# Side-chain changes in an antibody Fv directed at NrdH-redoxin

A loop tryptophan, flanked by a phenylalanine and an arginine, marks the site on Actinomycetes NrdH-redoxin against which this antibody Fv is modelled. All structures, and every gain or loss of binding, come from computation and have not been checked by experiment.

Target sequence: MDPSQEQSAVSPGGAGDRGVLVEVLTKPGCHLCEEALAVTAEACAEFALEPVEVDLSADPEALARHAEEIPVLRIDGRVRDFWRFDPIRLRRMLREATAR

Starting design: VH: EVQLVESGGGLVQPGGSLRLSCAASGFTLSDYGMNWVRQAPGKGLEWVGEIMSKKYFSTTHYAESVKGRFTISRDDSKNSLYLQMNSLKTEDTAVYYCARKDGEDDDPYSPTGGFDPWGQGTTVTVSS VL: DIVMTQTPLSLSVTPGQPASISCKSSQSDPEIDIEVFVNWVLQKPGQSPQRLIYEDSNRSSGVPDRFSGSGSGTDFTLKISRVEAEDVGVYYCMQTHGPTTFGQGTKLEIK

Here is the predicted structure of the unmutated complex.
Amino acid sequence: MDPSQEQSAVSPGGAGDRGVLVEVLTKPGCHLCEEALAVTAEACAEFALEPVEVDLSADPEALARHAEEIPVLRIDGRVRDFWRFDPIRLRRMLREATAR
Amino acid sequence: EVQLVESGGGLVQPGGSLRLSCAASGFTLSDYGMNWVRQAPGKGLEWVGEIMSKKYFSTTHYAESVKGRFTISRDDSKNSLYLQMNSLKTEDTAVYYCARKDGEDDDPYSPTGGFDPWGQGTTVTVSS
Amino acid sequence: DIVMTQTPLSLSVTPGQPASISCKSSQSDPEIDIEVFVNWVLQKPGQSPQRLIYEDSNRSSGVPDRFSGSGSGTDFTLKISRVEAEDVGVYYCMQTHGPTTFGQGTKLEIK
């Protein structure tokens, strides 16, 4: 079977990737965000994943709520880290998420 | 050889100010996250705040109980950390420790998350 | 903030016997699911705190192998396989994800 159409025995509803969504919430002028994105991208590549940057400048209400927490690491919709991302913890979380 | 030494504690009246110092030796202070932790008499440990490494733009964060009153800074030329305490309250009475967050910011083989070393502490007493 | 909860708060142990201290992390927002690395700190009488265990289970240099840390995510345990007189003091768990927080401390005494 073509992997692009794939069937995972553990994903009966479709073909696809591992289903892990990794997001980094950012804002303009965020000095910590560059490093957070770099650390996250490096870790994600080890698991064949790409993180999505969520620039909160397009959502002023969300930006106001999260300004002191940015950058925020979100995995499958749950906040898992913020400020500085620990590379060891991040890889552990990715390993666990992709093993499901 | 890696060492932290706090100084500057003393007796001060409520509403007063005091500046604590933490001198580092054996490592470059700006390569690490640095923290202030306090311990009120007979109580447990309470985090006061941090200043992140230079790689993290020396970003500061504070416990809610001190936000707006305390300021953490670093002087790289003296390899020293400071805690400026303003508008002091009696509940600020404590032994104040500085501590290094272990793990250099770009070394994948350094331990992360823990505080090592700690200084010996300096005592601040706020009373009328 | 992440709350670290230790049990027990006081422990009296016969020398040579094991001791175990539990630490659990929690937060009130259900949309936040932060798993922490725990660090264990010992404050011996009259001394400043010193690191024992970092990143859940790694012993700091010079810490005897009778000390071990286990657990992950939100539930953690410090064990001392055979308590000795020099182990007396207050043990704290702590985490550094976001604002650093400490458990309440567990005072270990010799019976």
């Amino acid at each position: 079977m073509d992997p692009s159409q794939e069937q995972s025995a553990v994903s009966p509803g479709g073909a696809g990737d591992r289903g892990v969504l990794v997001e980094v919430l950012t804002k303009p002028g965020c000095h910590l965000c560059e490093e957070a994105l770099a650390v996250t991208a490096e870790a994600c590549a080890e698991f064949a994943l790409e993180p999505v940057e969520v620039d909160l400048s397009a959502d002023p209400e969300a930006l106001a709520r999260h300004a002191e927490e940015i950058p925020v690491l979100r995995i499958d919709g749950r906040v898992r880290d913020f400020w500085r991302f620990d590379p060891i913890r991040l890889r552990r979380m990715l390993r666990e998420a992709t093993a499901r | 050889e890696v060492q932290l030494v706090e100084s500057g504690g003393g007796l001060v009246q409520p509403g007063g100010s005091l500046r604590l110092s933490c001198a580092a030796s054996g490592f470059t202070l700006s390569d690490y996250g640095m923290n202030w932790v306090r311990q009120a008499p007979g109580k447990g440990l309470e985090w006061v705040g941090e200043i992140m490494s230079k790689k993290y733009f020396s970003t500061t964060h504070y416990a809610e109980s001190v936000k707006g009153r305390f300021t953490i800074s670093r002087d790289d030329s003296k390899n020293s950390l400071y805690l400026q305490m303003n508008s002091l309250k009696t509940e600020d009475t404590a032994v104040y420790y500085c501590a290094r967050k272990d793990g250099e910011d770009d070394d994948p083989y350094s331990p992360t998350g823990g505080f090592d070393p700690w200084g010996q502490g300096t005592t601040v007493t706020v009373s009328s | 903030d992440i709350v670290m909860t230790q049990t027990p708060l006081s422990l009296s142990v016969t020398p040579g016997q094991p001791a175990s201290i539990s630490c659990k992390s929690s937060q009130s927002d259900p949309e936040i699911d932060i798993e922490v690395f725990v660090n264990w700190v010992l404050q011996k009488p009259g001394q400043s705190p010193q690191r024992l265990i970092y990143e859940d289970s790694n012993r700091s240099s010079g810490v005897p192998d009778r000390f071990s840390g286990s657990g992950s995510g939100t539930d953690f345990t410090l064990k001392i396989s055979r308590v000795e007189a020099e182990d007396v003091g207050v043990y704290y768990c702590m985490q550094t994800h976001g604002p650093t927080t400490f458990g309440q401390g567990t005072k270990l005494e010799i019976k």

Residues are numbered sequentially along each chain. Each step alters the current lead, initially the starting design, and is compared with it.

## 1. Light-chain Asp33, Glu35 and Gly98

The light-chain variant with asparagine in place of Asp33, methionine in place of Glu35 and valine in place of Gly98 is predicted to be a far weaker binder than the current lead. The two CDR-L1 acids form salt bridges with target Arg78 and Arg80, respectively, which neutral replacements cannot keep. The variant has no reliable pose, and the three effects cannot be separated here.

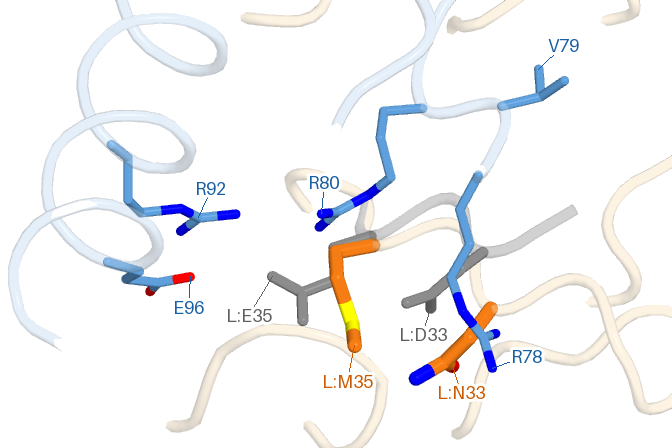
Light-chain methionine in place of Glu35 and asparagine in place of Asp33, laid onto the earlier pose (old side chains gray, new orange), near target Arg78 and Arg80 (blue). The close-ups each come from a single predicted structure, whose polar contacts are dashed; the discussion ignores those that don't recur across predictions.

## 2. Light-chain His97

With asparagine in place of light-chain His97, predicted recognition of the target is essentially intact. This CDR-L3 histidine lies against target Asp81 and hydrogen-bonds to both Asp81 and Arg89. Asparagine keeps only the bond to Asp81, suggesting that the other is dispensable. The change is not adopted.

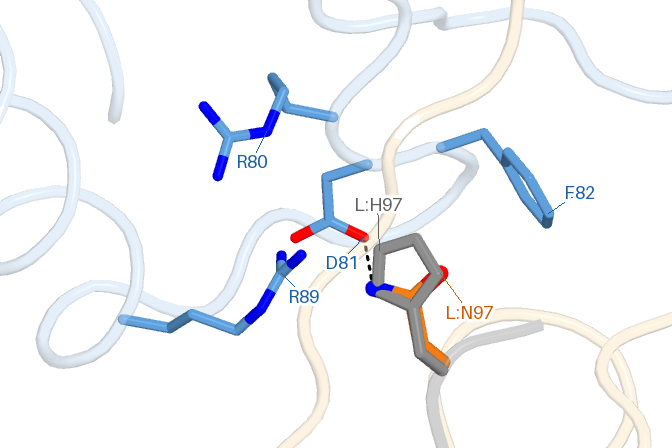
Asparagine in place of light-chain His97, with target Asp81 and Arg89.

## 3. Light-chain Gly98

For valine in place of light-chain Gly98 alone, the computed result is a loss of binding. The CDR-L3 glycine grazes target Phe82 and Trp83, and the variant cannot be placed with confidence. A branched side chain may crowd these rings or distort the antibody loop.

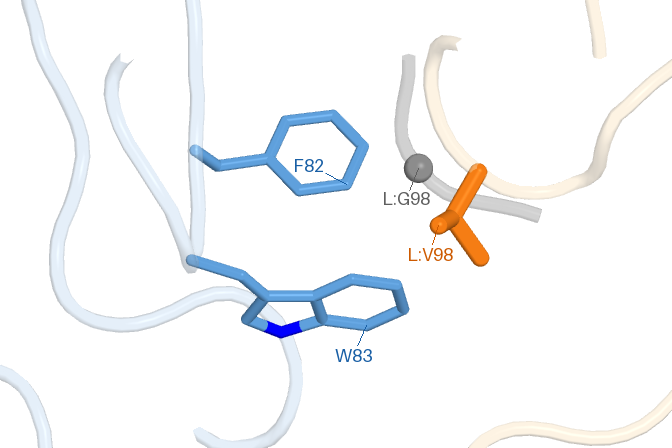
Valine in place of light-chain Gly98, with target Phe82 and Trp83.

## 4. Heavy-chain Pro111

With phenylalanine in place of heavy-chain Pro111, the binder is predicted to hold the target more firmly. The CDR-H3 proline makes no lasting contact, whereas phenylalanine lies against target Arg84, Phe85 and Asp86, probably burying more of this loop. Light-chain Glu35 also gains a salt bridge to target Arg92. This variant becomes the current lead.

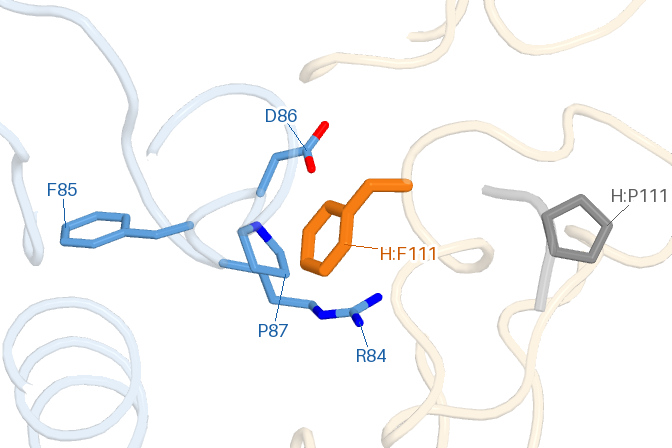
Phenylalanine in place of heavy-chain Pro111, with the old binder laid onto the new pose, near target Arg84 to Pro87.

## 5. Light-chain Ile34 and Glu35

Tryptophan in place of light-chain Ile34, with glutamine in place of light-chain Glu35: a far worse binder in the prediction. The isoleucine rests against target Arg80 and Phe82, and the glutamate pairs with target Arg92. Excess bulk, lost charge or both could be responsible, but no dependable pose emerges.

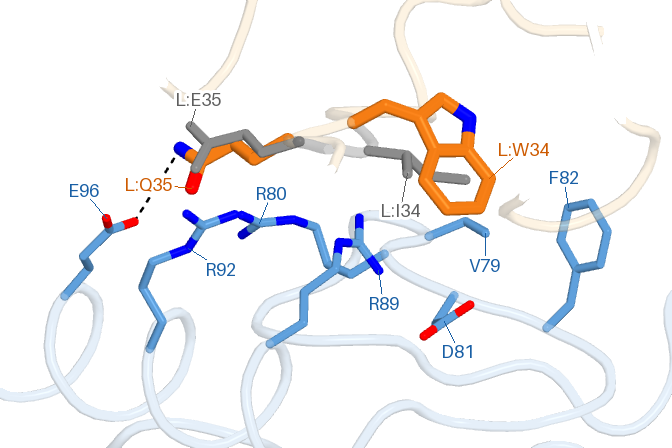
Light-chain tryptophan in place of Ile34 and glutamine in place of Glu35, with target Arg80, Phe82 and Arg92.

## 6. Heavy-chain Met52, light-chain Val36 and Phe37

The variant with tryptophan in place of heavy-chain Met52, glutamate in place of light-chain Val36 and tyrosine in place of light-chain Phe37 is predicted to bind far more weakly. In the current lead, the CDR-H2 methionine meets target Trp83 and Arg84, while both CDR-L1 residues lie by target Arg89. The variant's pose is uncertain, and no single change can be blamed.

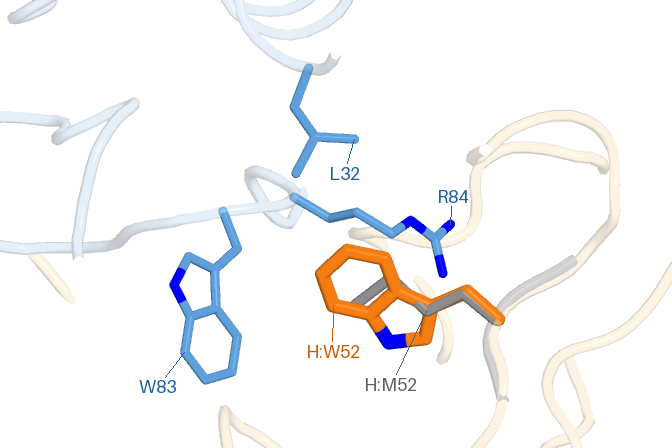
Tryptophan in place of heavy-chain Met52, laid onto the earlier pose, near target Leu32, Trp83 and Arg84.

## 7. Light-chain Val36

With aspartate in place of light-chain Val36, predicted recognition is far poorer. Valine only brushes target Arg89 and the variant has no reliable pose, so contacts do not explain the loss. Valine may support the shape of CDR-L1 in a way an acid cannot, which would also fit the glutamate in step 6.

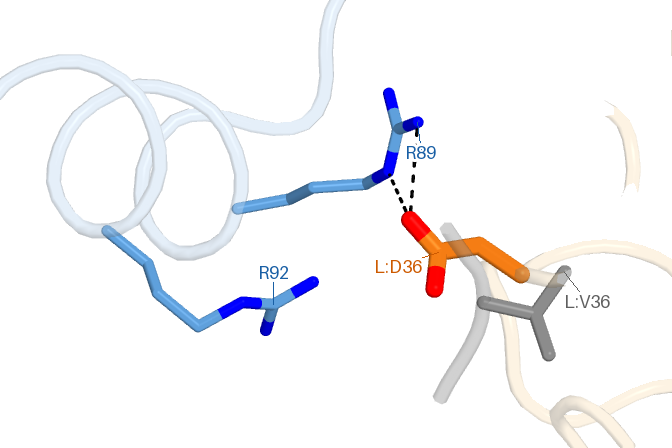
Aspartate in place of light-chain Val36, with target Arg89 and Arg92.

## 8. Light-chain Asp33

For arginine in place of light-chain Asp33, the computed result is a loss relative to the current lead. Backbone hydrogen bonds to target Val79 and Arg80 survive, but a positive side chain now sits beside target Arg78 and Arg80. Repulsion from this basic strand is the likely cost.

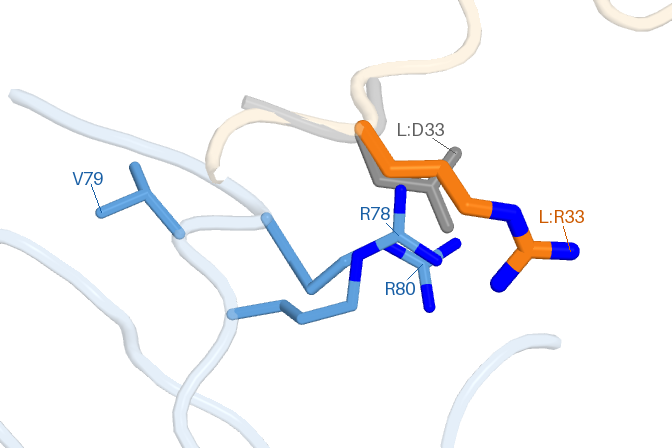
Arginine in place of light-chain Asp33, with target Arg78, Val79 and Arg80.

## 9. Heavy-chain Glu104 and Thr112, light-chain His97

With aspartate in place of heavy-chain Glu104, serine in place of heavy-chain Thr112 and phenylalanine in place of light-chain His97, the binder is expected to hold the target more firmly. Phenylalanine gives up histidine's hydrogen bonds to target Asp81 and Arg89 and lies against both residues. Neither new CDR-H3 residue makes a steady contact, though indirect effects remain possible and no change is isolated. All three are carried forward.

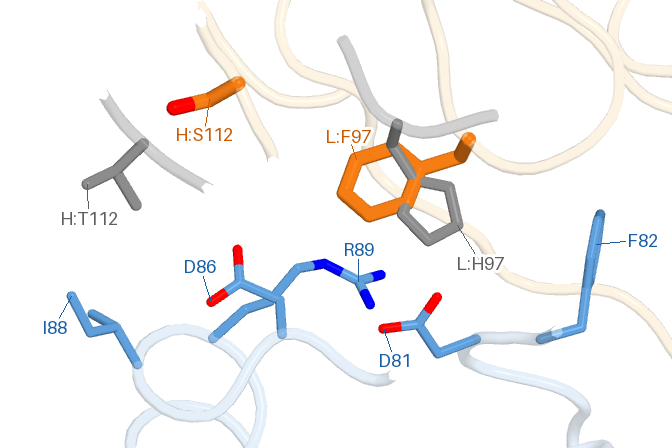
Phenylalanine in place of light-chain His97 and serine in place of heavy-chain Thr112, with target Asp81, Asp86 and Arg89.

## 10. Heavy-chain Tyr56

Glutamine in place of heavy-chain Tyr56: a worse binder, as modelled. The CDR-H2 tyrosine spans target Leu32, Glu35 and Arg84. Glutamine hydrogen-bonds to that arginine but no longer reaches the glutamate, and heavy-chain Ser110 loses its own bond to target Arg84. The broad ring seems to cover this surface better than a flexible amide.

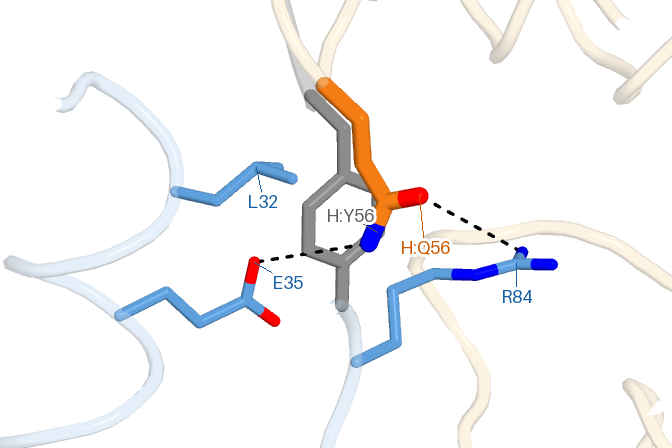
Glutamine in place of heavy-chain Tyr56, with target Leu32, Glu35 and Arg84.

## 11. Light-chain Phe37 and Pro99

The light-chain variant with tyrosine in place of Phe37 and arginine in place of Pro99 is predicted to be a stronger binder. Where phenylalanine only skims the target, tyrosine hydrogen-bonds to target Asp86 and rests on Arg89. Arginine keeps proline's contact with target Trp83 and adds a salt bridge to target Glu68. Either change may supply the gain, and both enter the current lead.

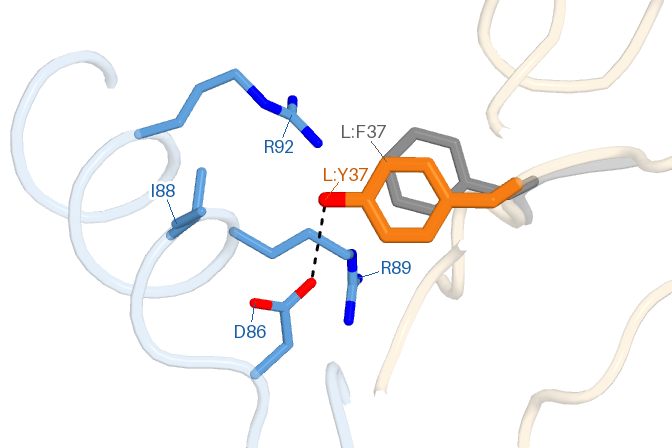
Tyrosine in place of light-chain Phe37, with target Asp86 and Arg89.

## 12. Heavy-chain Thr59

With aspartate in place of heavy-chain Thr59, predicted recognition is about the same. A glancing CDR-H2 contact with target Leu32 gives way to a hydrogen bond with target His31, which may only repay the cost of stripping water from the carboxylate. Threonine stays.

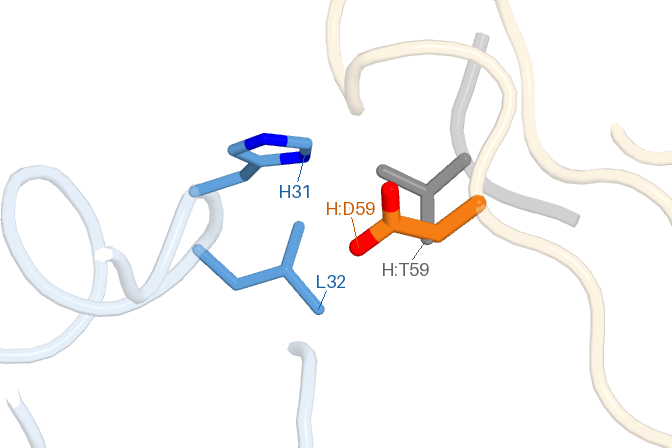
Aspartate in place of heavy-chain Thr59, with target His31 and Leu32.

## 13. Heavy-chain Lys55, Ser110 and Phe111

For the heavy-chain variant with glutamate in place of Lys55, arginine in place of Ser110 and tyrosine in place of Phe111, the computed result is a loss of binding. Tyrosine preserves the ring's contacts and adds a hydrogen bond to the backbone of target Phe85. However, lysine's slight contact with target Glu35 disappears, as do the bonds from heavy-chain Ser110 and Tyr56 to target Arg84. These losses may outweigh the new bond, but the changes are not tested separately.

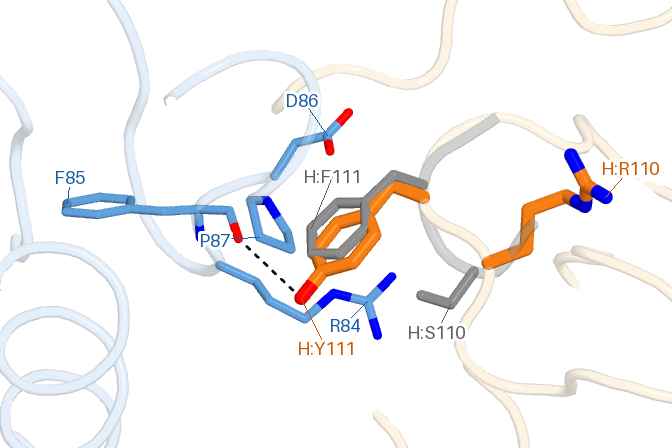
Heavy-chain tyrosine in place of Phe111 and arginine in place of Ser110, with target Arg84 to Pro87.

## 14. Light-chain Ile34

With valine in place of light-chain Ile34, the binder is predicted to hold the target about as firmly. The shorter side chain still meets target Arg80 but loses Phe82, suggesting that a smaller branched hydrophobe suffices. The current lead keeps isoleucine.

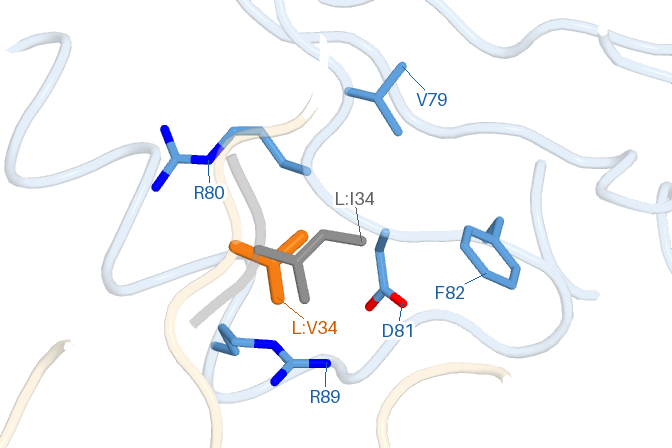
Valine in place of light-chain Ile34, with target Arg80 and Phe82.

## 15. Heavy-chain Met52

Tyrosine in place of heavy-chain Met52: a better binder in the prediction. Tyrosine retains methionine's contacts with target Leu32 and Arg84 but not Trp83, and heavy-chain Ser110 loses its bond to target Arg84. The contacts alone do not explain the gain, although a rigid ring may sit well against the flat end of an arginine. The change is carried forward.

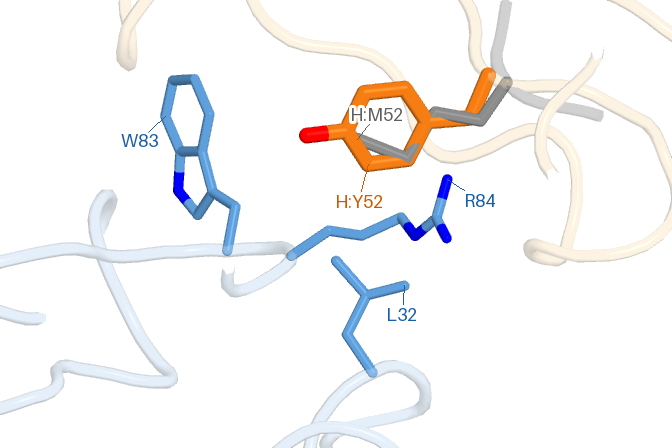
Tyrosine in place of heavy-chain Met52, with target Leu32, Trp83 and Arg84.

## 16. Light-chain Glu35

The variant with alanine in place of light-chain Glu35 is predicted to be a weaker binder. Alanine removes a negative charge near target Glu96 and makes a backbone hydrogen bond to target Arg89, so its contacts leave the loss unexplained. Glutamate pairs with target Arg80 or Arg92 in earlier models and may be broadly attracted to this basic patch.

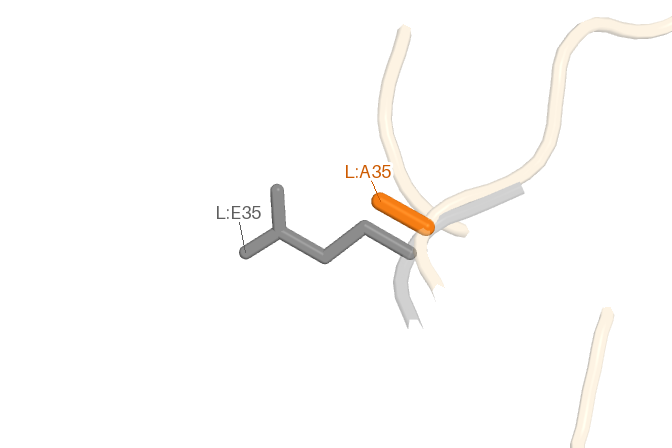
Alanine in place of light-chain Glu35, with no target residue near enough to be drawn.

## 17. Heavy-chain Phe57 and Pro108

With asparagine in place of heavy-chain Phe57 and glutamate in place of heavy-chain Pro108, predicted recognition is poorer. Asparagine scarcely reaches target His31, on which the ring rests, and glutamate loses proline's faint contact with target Ile88. Reduced packing or a looser CDR-H3 could each contribute, and neither change is kept.

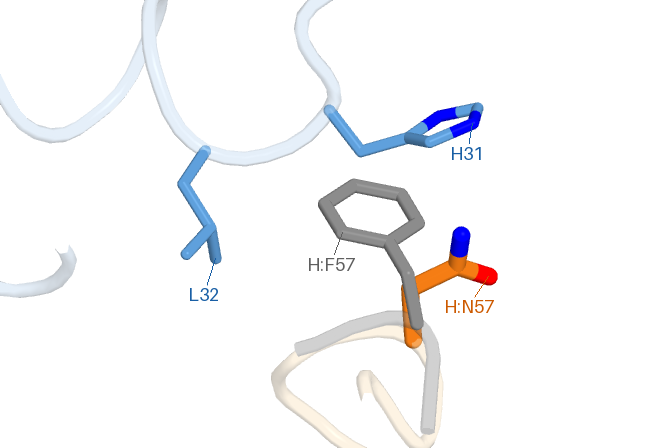
Asparagine in place of heavy-chain Phe57, with target His31 and Leu32.

## The final design and what the target favors

The best design is that of step 15, predicted to bind far better than the start. It carries heavy-chain Tyr52, Asp104, Phe111 and Ser112, and light-chain Tyr37, Phe97 and Arg99.

Final design: VH: EVQLVESGGGLVQPGGSLRLSCAASGFTLSDYGMNWVRQAPGKGLEWVGEIYSKKYFSTTHYAESVKGRFTISRDDSKNSLYLQMNSLKTEDTAVYYCARKDGDDDDPYSFSGGFDPWGQGTTVTVSS VL: DIVMTQTPLSLSVTPGQPASISCKSSQSDPEIDIEVYVNWVLQKPGQSPQRLIYEDSNRSSGVPDRFSGSGSGTDFTLKISRVEAEDVGVYYCMQTFGRTTFGQGTKLEIK

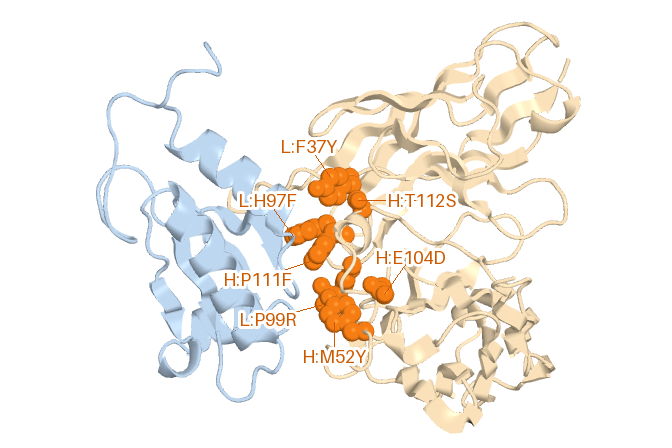
The whole final complex, with the target pale blue, the binder pale orange and side chains that differ from the start as orange spheres.

The predictions favor aromatic rings around target Arg84, supplied by heavy-chain Tyr52, Tyr56 and Phe111, each supported by a single-change comparison. Along the target strand from Arg78 to Phe82, they favor a CDR-L1 that pairs backbone to backbone with target Val79, with acids at light-chain positions 33 and 35 and branched hydrophobes at 34 and 36. Light-chain Tyr37 by target Asp86, Phe97 by target Arg89 and Arg99 by target Glu68 also appear suitable, as does heavy-chain Phe57 by target His31, though only on the evidence of combined changes.

The predictions argue against a positive charge at light-chain position 33, an acid at 36 and valine in place of Gly98. An added hydrogen bond does not by itself ensure a predicted gain. In these models, the target wants its Arg84 loop covered by rings and its basic strand met with negative charge.